# Reading an antibody interface on a metal-dependent transcriptional regulator, one substitution at a time

Target, a metal-dependent transcriptional regulator from Deferribacterales (possibly one domain of it): MSNKLTMNMEDYLEAIFIILKDNPVARVTEIADRLGVKKSSVTNALKLLADKRLINYDRYSHITLTEEGEKYASEIYHKHTTLTKFLVEILCVDRKRAEENACRIEHVIDKDIFDKFERFLSFFMKNDKECLNVKEFINKEKNNK

Starting antibody, VH and VL, numbered sequentially along each chain: VH: EVQLVESGGGLVQPGGSLRLSCAASEFTLDEYETSWVRQAPGKGLEWVSVIGKSGGTRYADSVKGRFTISRDNSKNTLYLQMNSLRAEDTGVYYCARTSDGGFDYWGQGTLVTVSS VL: DIQMTQSPSSLSASVGDRVTITCQASQDVYYHLNWYQQKPGKAPKLLIFDANTHQTGVPSRFSASGSGTDFTFTISSLQPEDIATYYCHQSLYLPRTFGQGTRLEIK

In silico complex, binder last:
């Protein structure tokens, strides 16, 4: 059965995954704060995620991930961290902007393109003795004399 | 120059309590995820607990309900309150900072011995 | 819980030898895999994070590769100061778990 989510719904699932890294359950307020959205929007998203069997949602409003939900969320999280790493470590983008742009790209990048992107990142980082030269090149202004 | 310095280890009887401290320097604890990791004598590393940037906490099942991680941002100090100690809690306790998933800085550890 | 299995548990090698240690995760951790060195009586030291990326100041003789479930750590030319126990560690899922360690000795 396909559990393909919209971009917004993927953001909710990823937020839950991140919160659960240091909380035994996620709560509506924590999700709302992390995503910068209204609690009512979170409640609606959680109903949809529960209907798709991606989360467990108890009567105390405690949220955890199902096995399927965790797998889906970990894939999104992996894309996020990979894109962020590329932007920070190779393109020398500040971390805040890198994370914001990674969040936009992670939902729309085709799988086969992302796989190639990841293989390129791995190859480049393995040859990290050259990384300083690339960093200097990318950060040098074109009109710098 | 990032440093983590643990203290508060010692000899304690089973069922007793101990509070470990970890003083951090050259970074602020609320900017990083920090953990306690322990090592029984002659054994491997075991993650014990984490406190996230925003103060959320998680625990290994072996210590849940007995140990409490906390921090005091004004003193830049991480704590581990250990209650109902057992012989299997014996080991060196490290505090460690997380960066990109890895523990990039570790303290030198403090020894906890739980023995009758 | 993700089980991390290292091989071998211990090994002896001569100075100048190529040393290889493997780590297998019980499920896919992508590249969220780290390697630590712990010298006797010392705290662990991060050598490699994200499967293949060197921590600052780590000598080039240390390298690592892999993704998914199978990972390899290599010392290209063993030095006397490399006597240590080496650990792999997955950082994608909780609880974060370590391999059981590989004790490396010099013949």

The structures and the binding outcomes here are both computed; they reflect predicted interface quality, and no experiment stands behind them.

## VL N52Y

What happens when N52 in CDR-L2 of VL becomes Y?

Prediction: the variant is a better predicted binder than the starting design, and becomes the template. N52 hydrogen-bonds to target S122, through both its side chain and its backbone. Y52 gives up those bonds and packs across target S122, M125 and K126 instead. The likely gain is size: a broad aromatic ring covers more of this surface than a small amide. VH E33 also no longer sits close to target D22, which removes a pairing of like charges.

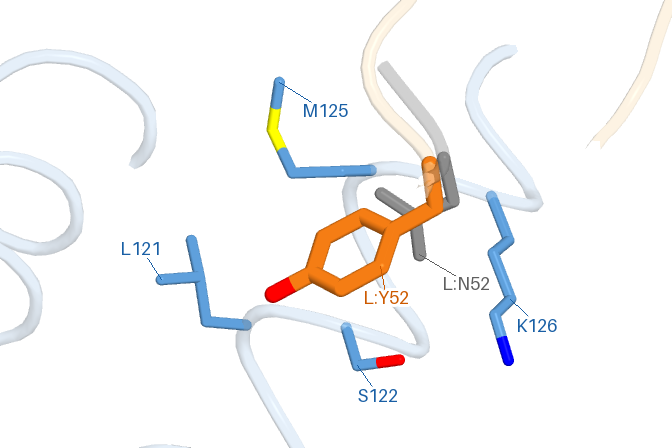
Close-up of VL N52Y with target L121, S122, M125 and K126; the old side chain is gray, the new one orange and the target's residues blue. Only one of the repeated predictions is pictured each time, with dashes for its possible hydrogen bonds; the description keeps to bonds found in a majority of the models.

## VH D100Y / VL Y30L

What if D100 in CDR-H3 becomes Y while Y30 in CDR-L1 becomes L?

Prediction: binding is strongly reduced, and the template stays. In the template, D100 lies near target R95 with only slight contact, and Y30 packs on target S74 and H78. The variant has no reliably placed interface, so its new contacts cannot be read. One plausible factor is the loss of a negative charge facing R95; another is the loss of an aromatic ring over H78. The pair does not show which matters more.

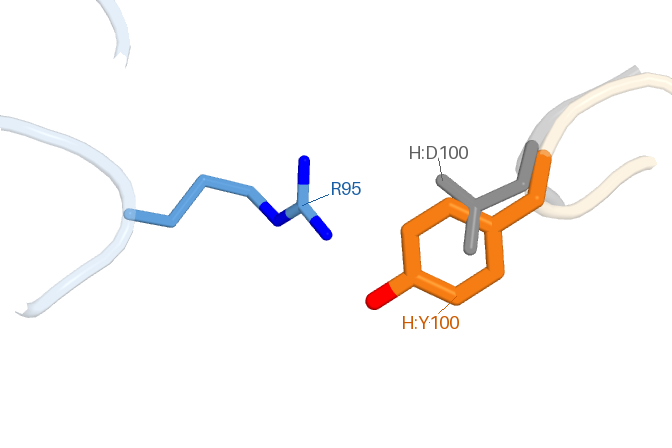
Close-up of VH D100Y laid onto the earlier design's pose, with target R95.

## VL Y30F

What if Y30 keeps its ring but loses its hydroxyl?

Prediction: binding is essentially unchanged, so the template stays. F30 still packs on target S74 and H78, and also reaches E75. The hydroxyl of Y30 has no hydrogen bond to the target in the template, which probably explains why removing it costs so little.

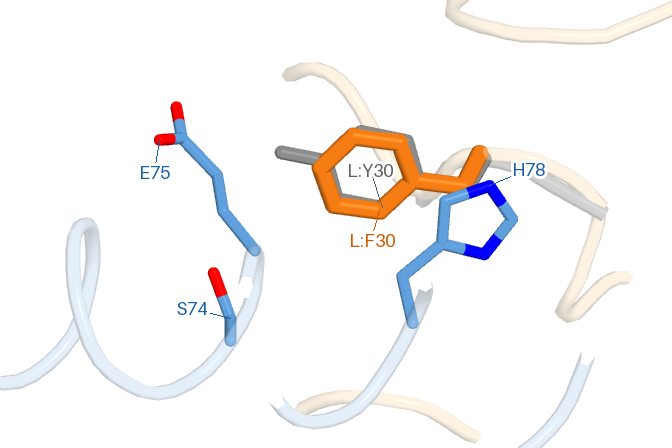
Close-up of VL Y30F with target S74, E75 and H78.

## VH G56T

Can G56 in CDR-H2 carry the modest side chain of T?

Prediction: the variant is a far poorer predicted binder, and the template is kept. G56 lightly touches target D22 and N23. With T56 the model finds no dependable placement at the interface. A reasonable inference is that there is little room here for anything beyond glycine.

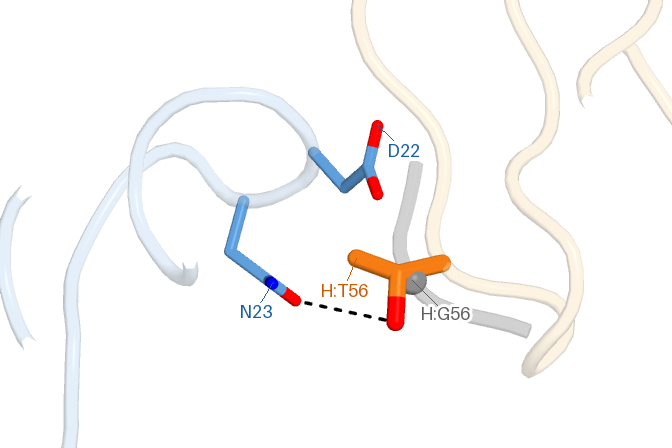
Close-up of VH G56T with target D22 and N23.

## VH T57V / VL L94W

What if T57 in CDR-H2 becomes V and L94 in CDR-L3 becomes W?

Prediction: the variant binds more weakly, and the template stands. The hydrogen bond between the backbones of T57 and target D22 disappears, leaving V57 only a light touch on P24. W94 merely grazes target L20 and K21, where L94 packs on K21. Elsewhere, VH R58 no longer packs on D22 and N23, the backbone of VL L92 loses its hydrogen bond to K21, and VH E33 returns to D22's side. The losses fit the weaker prediction, but they cannot be divided between the two substitutions.

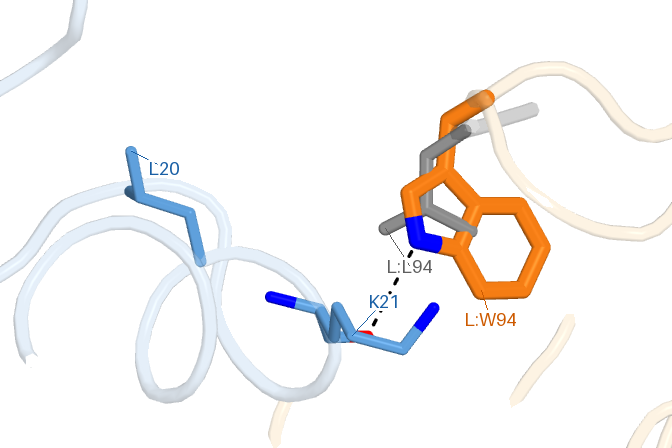
Close-up of VL L94W with target L20 and K21.

## VH T57I

What does T57 do when it alone changes, this time to I?

Prediction: binding is greatly diminished, and the template remains. T57 shares a backbone-to-backbone hydrogen bond with target D22; the I57 variant has no trustworthy pose in which to look for it. Isoleucine does not forbid such a bond, so the trouble may lie in placing a bulkier, greasy side chain near a charged residue.

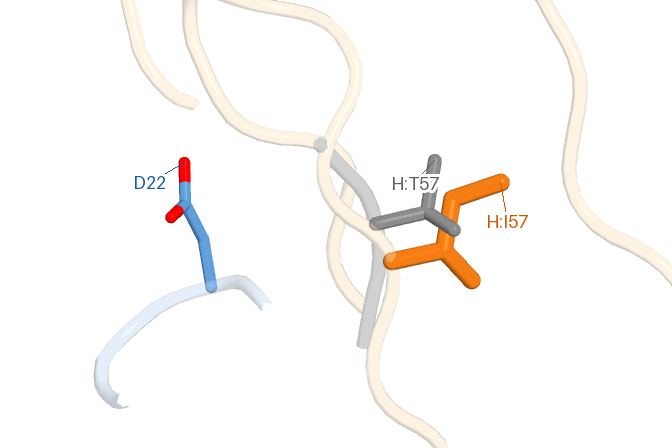
Close-up of VH T57I with target D22.

## VH G56R

Could a positive charge at G56 make use of nearby target D22?

Prediction: the variant is far inferior by the score, and the template does not change. Opposite charges might be expected to attract, yet no confident interface emerges with R56. As with T56, the likely obstacle is the bulk added where glycine only brushes D22 and N23.

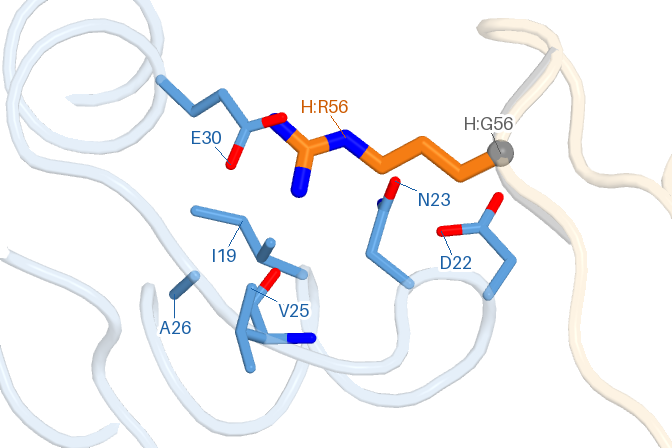
Close-up of VH G56R laid onto the earlier design's pose, with target I19, D22, N23, V25, A26 and E30.

## VL L92F

Does a larger, aromatic side chain suit position 92 in CDR-L3?

Prediction: the variant is a poorer predicted binder, and the template holds. The contacts do not explain this. F92 still packs on target F17 and Y77, adds S74, and keeps its backbone hydrogen bond to K21. Crowding by the larger ring is possible, but the listed contacts do not show it.

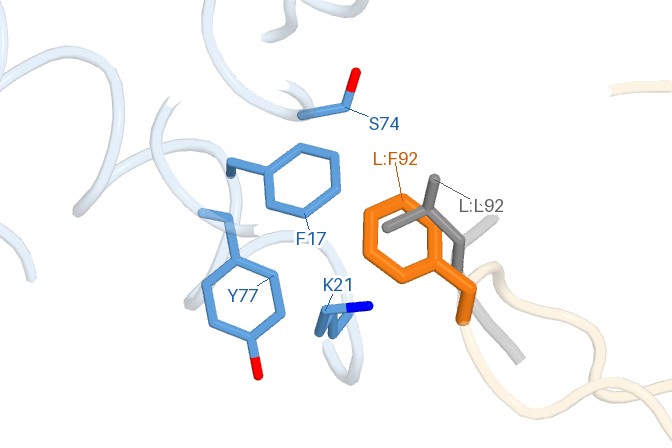
Close-up of VL L92F with target F17, K21, S74 and Y77.

## VL F49P / VL Y93F

What if framework residue F49 becomes P and Y93 in CDR-L3 becomes F?

Prediction: binding is improved, and this variant becomes the new template. F49 barely meets target K85, and P49 makes no steady contact. F93 loses Y93's hydrogen bond to target S74 but still packs on F17, E70 and S74. This suggests that the ring matters more than the hydroxyl at 93, although the gain belongs to the pair and neither substitution is tested alone.

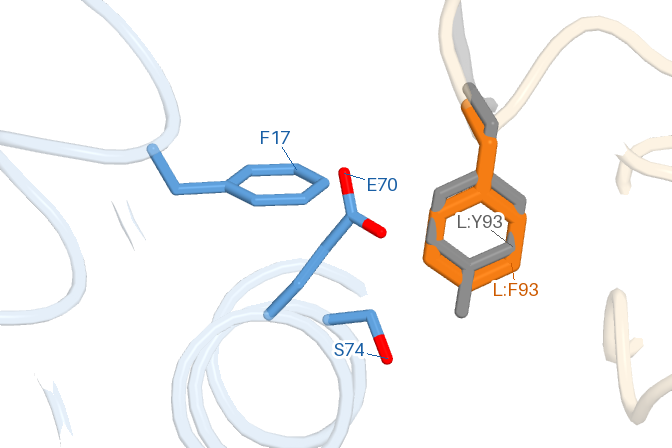
Close-up of VL Y93F with target F17, E70 and S74.

## VL L94A

What if L94 in CDR-L3 is trimmed to A?

Prediction: the variant is predicted to bind much more tightly, and it takes over as the template. A94 still packs on target K21. VL H54 now packs on K126, while three contacts go: VH R58 on P24, VL Y52 on M125, and the hydrogen bond from VL Y31's side chain to the backbone of T82. Contact gains alone do not account for so large an improvement; a smaller side chain may ease crowding beside K21.

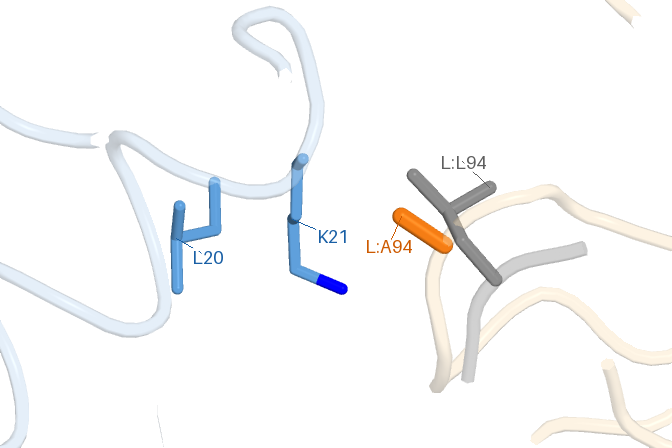
Close-up of VL L94A with target L20 and K21.

## VH G52E

What does a negative side chain do at G52 in CDR-H2?

Prediction: binding is reduced, and the template stays in place. G52 just touches target D22, whereas E52 packs against it, bringing two negative charges together, a likely penalty. VH R58 also loses its side-chain hydrogen bond to the backbone of N23. New hydrogen bonds from VL Y31 to the backbone of T82, and from the backbone of VL S91 to K21, do not make up the difference.

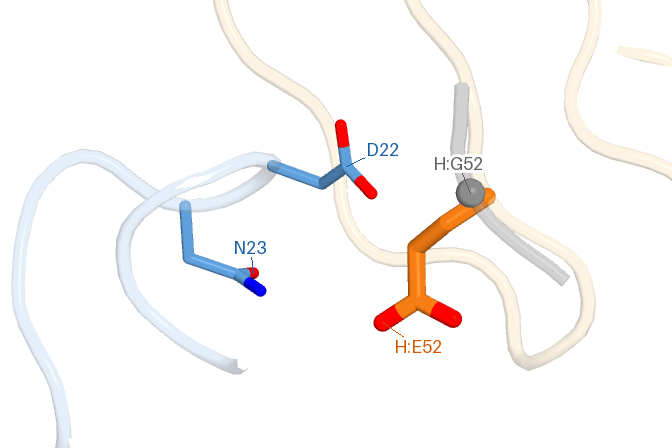
Close-up of VH G52E with target D22 and N23.

## VL Q55N

Does shortening Q55 in CDR-L2 to N matter?

Prediction: the score is about level, and the template is retained. Q55 only skims target D128, and N55 has no steady contact, so there is little to lose. VL Y31 regains its hydrogen bond to the backbone of T82 and VL Y52 packs on M125 again, without a clear predicted benefit.

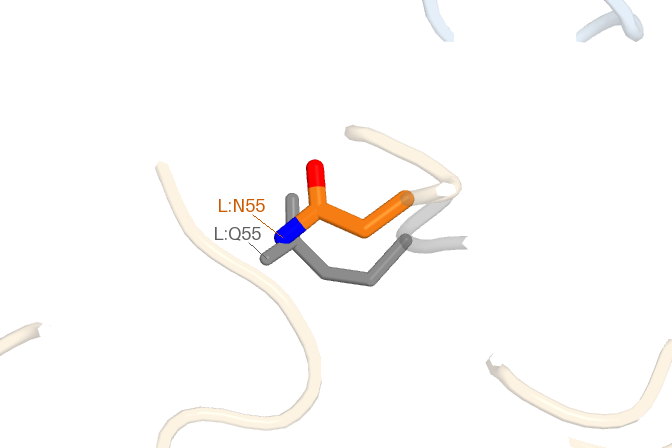
Close-up of VL Q55N, with no target residue close enough to be drawn.

## VL L92F / VL F93L

What if the neighbors L92 and F93 become F and L?

Prediction: the variant is a far poorer predicted binder, and the template is unchanged. F92 keeps the contacts of L92, while L93 holds target F17 and E70 but lets go of S74. Packing also disappears between VH V50 and D22, VL Y30 and E75, and VL Y31 and E118. Losing the aromatic ring at 93 may contribute, but L92F already scores worse alone on an earlier template, so the blame cannot be assigned.

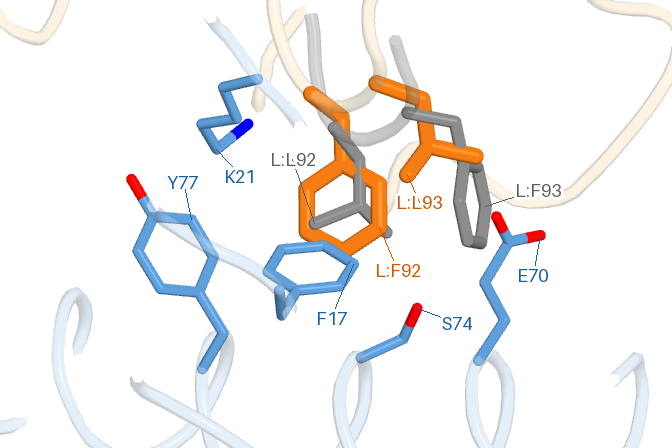
Close-up of VL L92F and VL F93L with target F17, K21, E70, S74 and Y77.

## VL H32V

Can H32 in CDR-L1 be replaced by the nonpolar V?

Prediction: binding is severely diminished, and the template is kept. H32 hydrogen-bonds to target H78 and packs on T81; V32 only grazes H78. Valine's side chain cannot form a hydrogen bond, which probably explains part of the loss. VL H54 also loses its backbone pairing with M125 and its packing on K126.

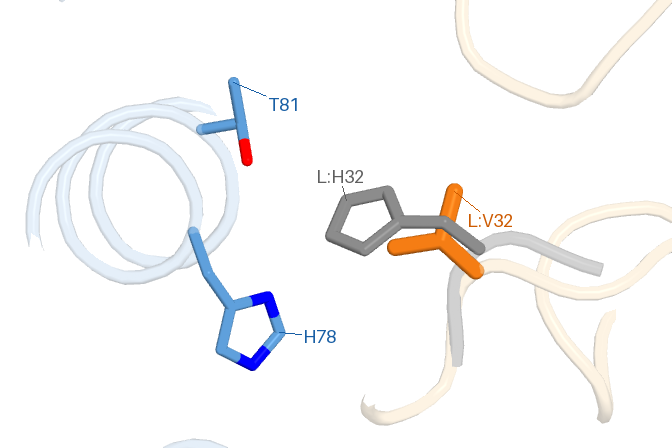
Close-up of VL H32V with target H78 and T81.

## The best design

The overall best is the L94A variant, which also carries N52Y, F49P and Y93F, all in VL. It is predicted to bind far more tightly than the starting antibody.

Best design, VH and VL: VH: EVQLVESGGGLVQPGGSLRLSCAASEFTLDEYETSWVRQAPGKGLEWVSVIGKSGGTRYADSVKGRFTISRDNSKNTLYLQMNSLRAEDTGVYYCARTSDGGFDYWGQGTLVTVSS VL: DIQMTQSPSSLSASVGDRVTITCQASQDVYYHLNWYQQKPGKAPKLLIPDAYTHQTGVPSRFSASGSGTDFTFTISSLQPEDIATYYCHQSLFAPRTFGQGTRLEIK

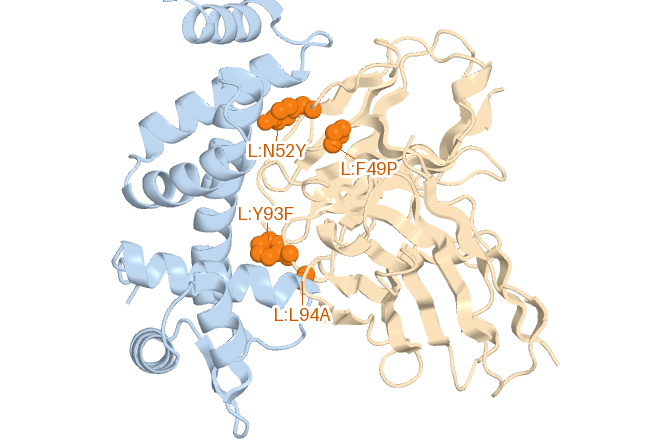
The whole final complex, with the target pale blue, the binder pale orange, and the side chains that differ from the start shown as orange spheres.

## What this target wants from a binder

The predictions favor a VL surface rich in aromatic and polar side chains. At 30, an aromatic ring over target H78 is enough, with or without its hydroxyl. At 32, histidine is favored over valine, in keeping with its hydrogen bond to H78. At 52, tyrosine is preferred to asparagine, packing on S122 and K126.

In CDR-L3, keep L92 against F17, S74 and Y77; phenylalanine there scores worse. An aromatic ring at 93 looks suitable, though both tests of that position come in pairs. At 94, beside K21, small alanine is favored over leucine; tryptophan appears only in a weaker pair.

In VH, the predictions favor leaving the loop near D22 and N23 compact: glycine at 56, no added negative charge at 52, and threonine at 57 rather than isoleucine, with valine also doubtful. R58 helps hold this edge through hydrogen bonds to the backbones of L20 and N23. Opposite charges suit the target's lysines, as in the salt bridge between VL D50 and K85, but D50 itself is never varied. The role of VH D100 near R95 remains open, because its only substitution is paired with another.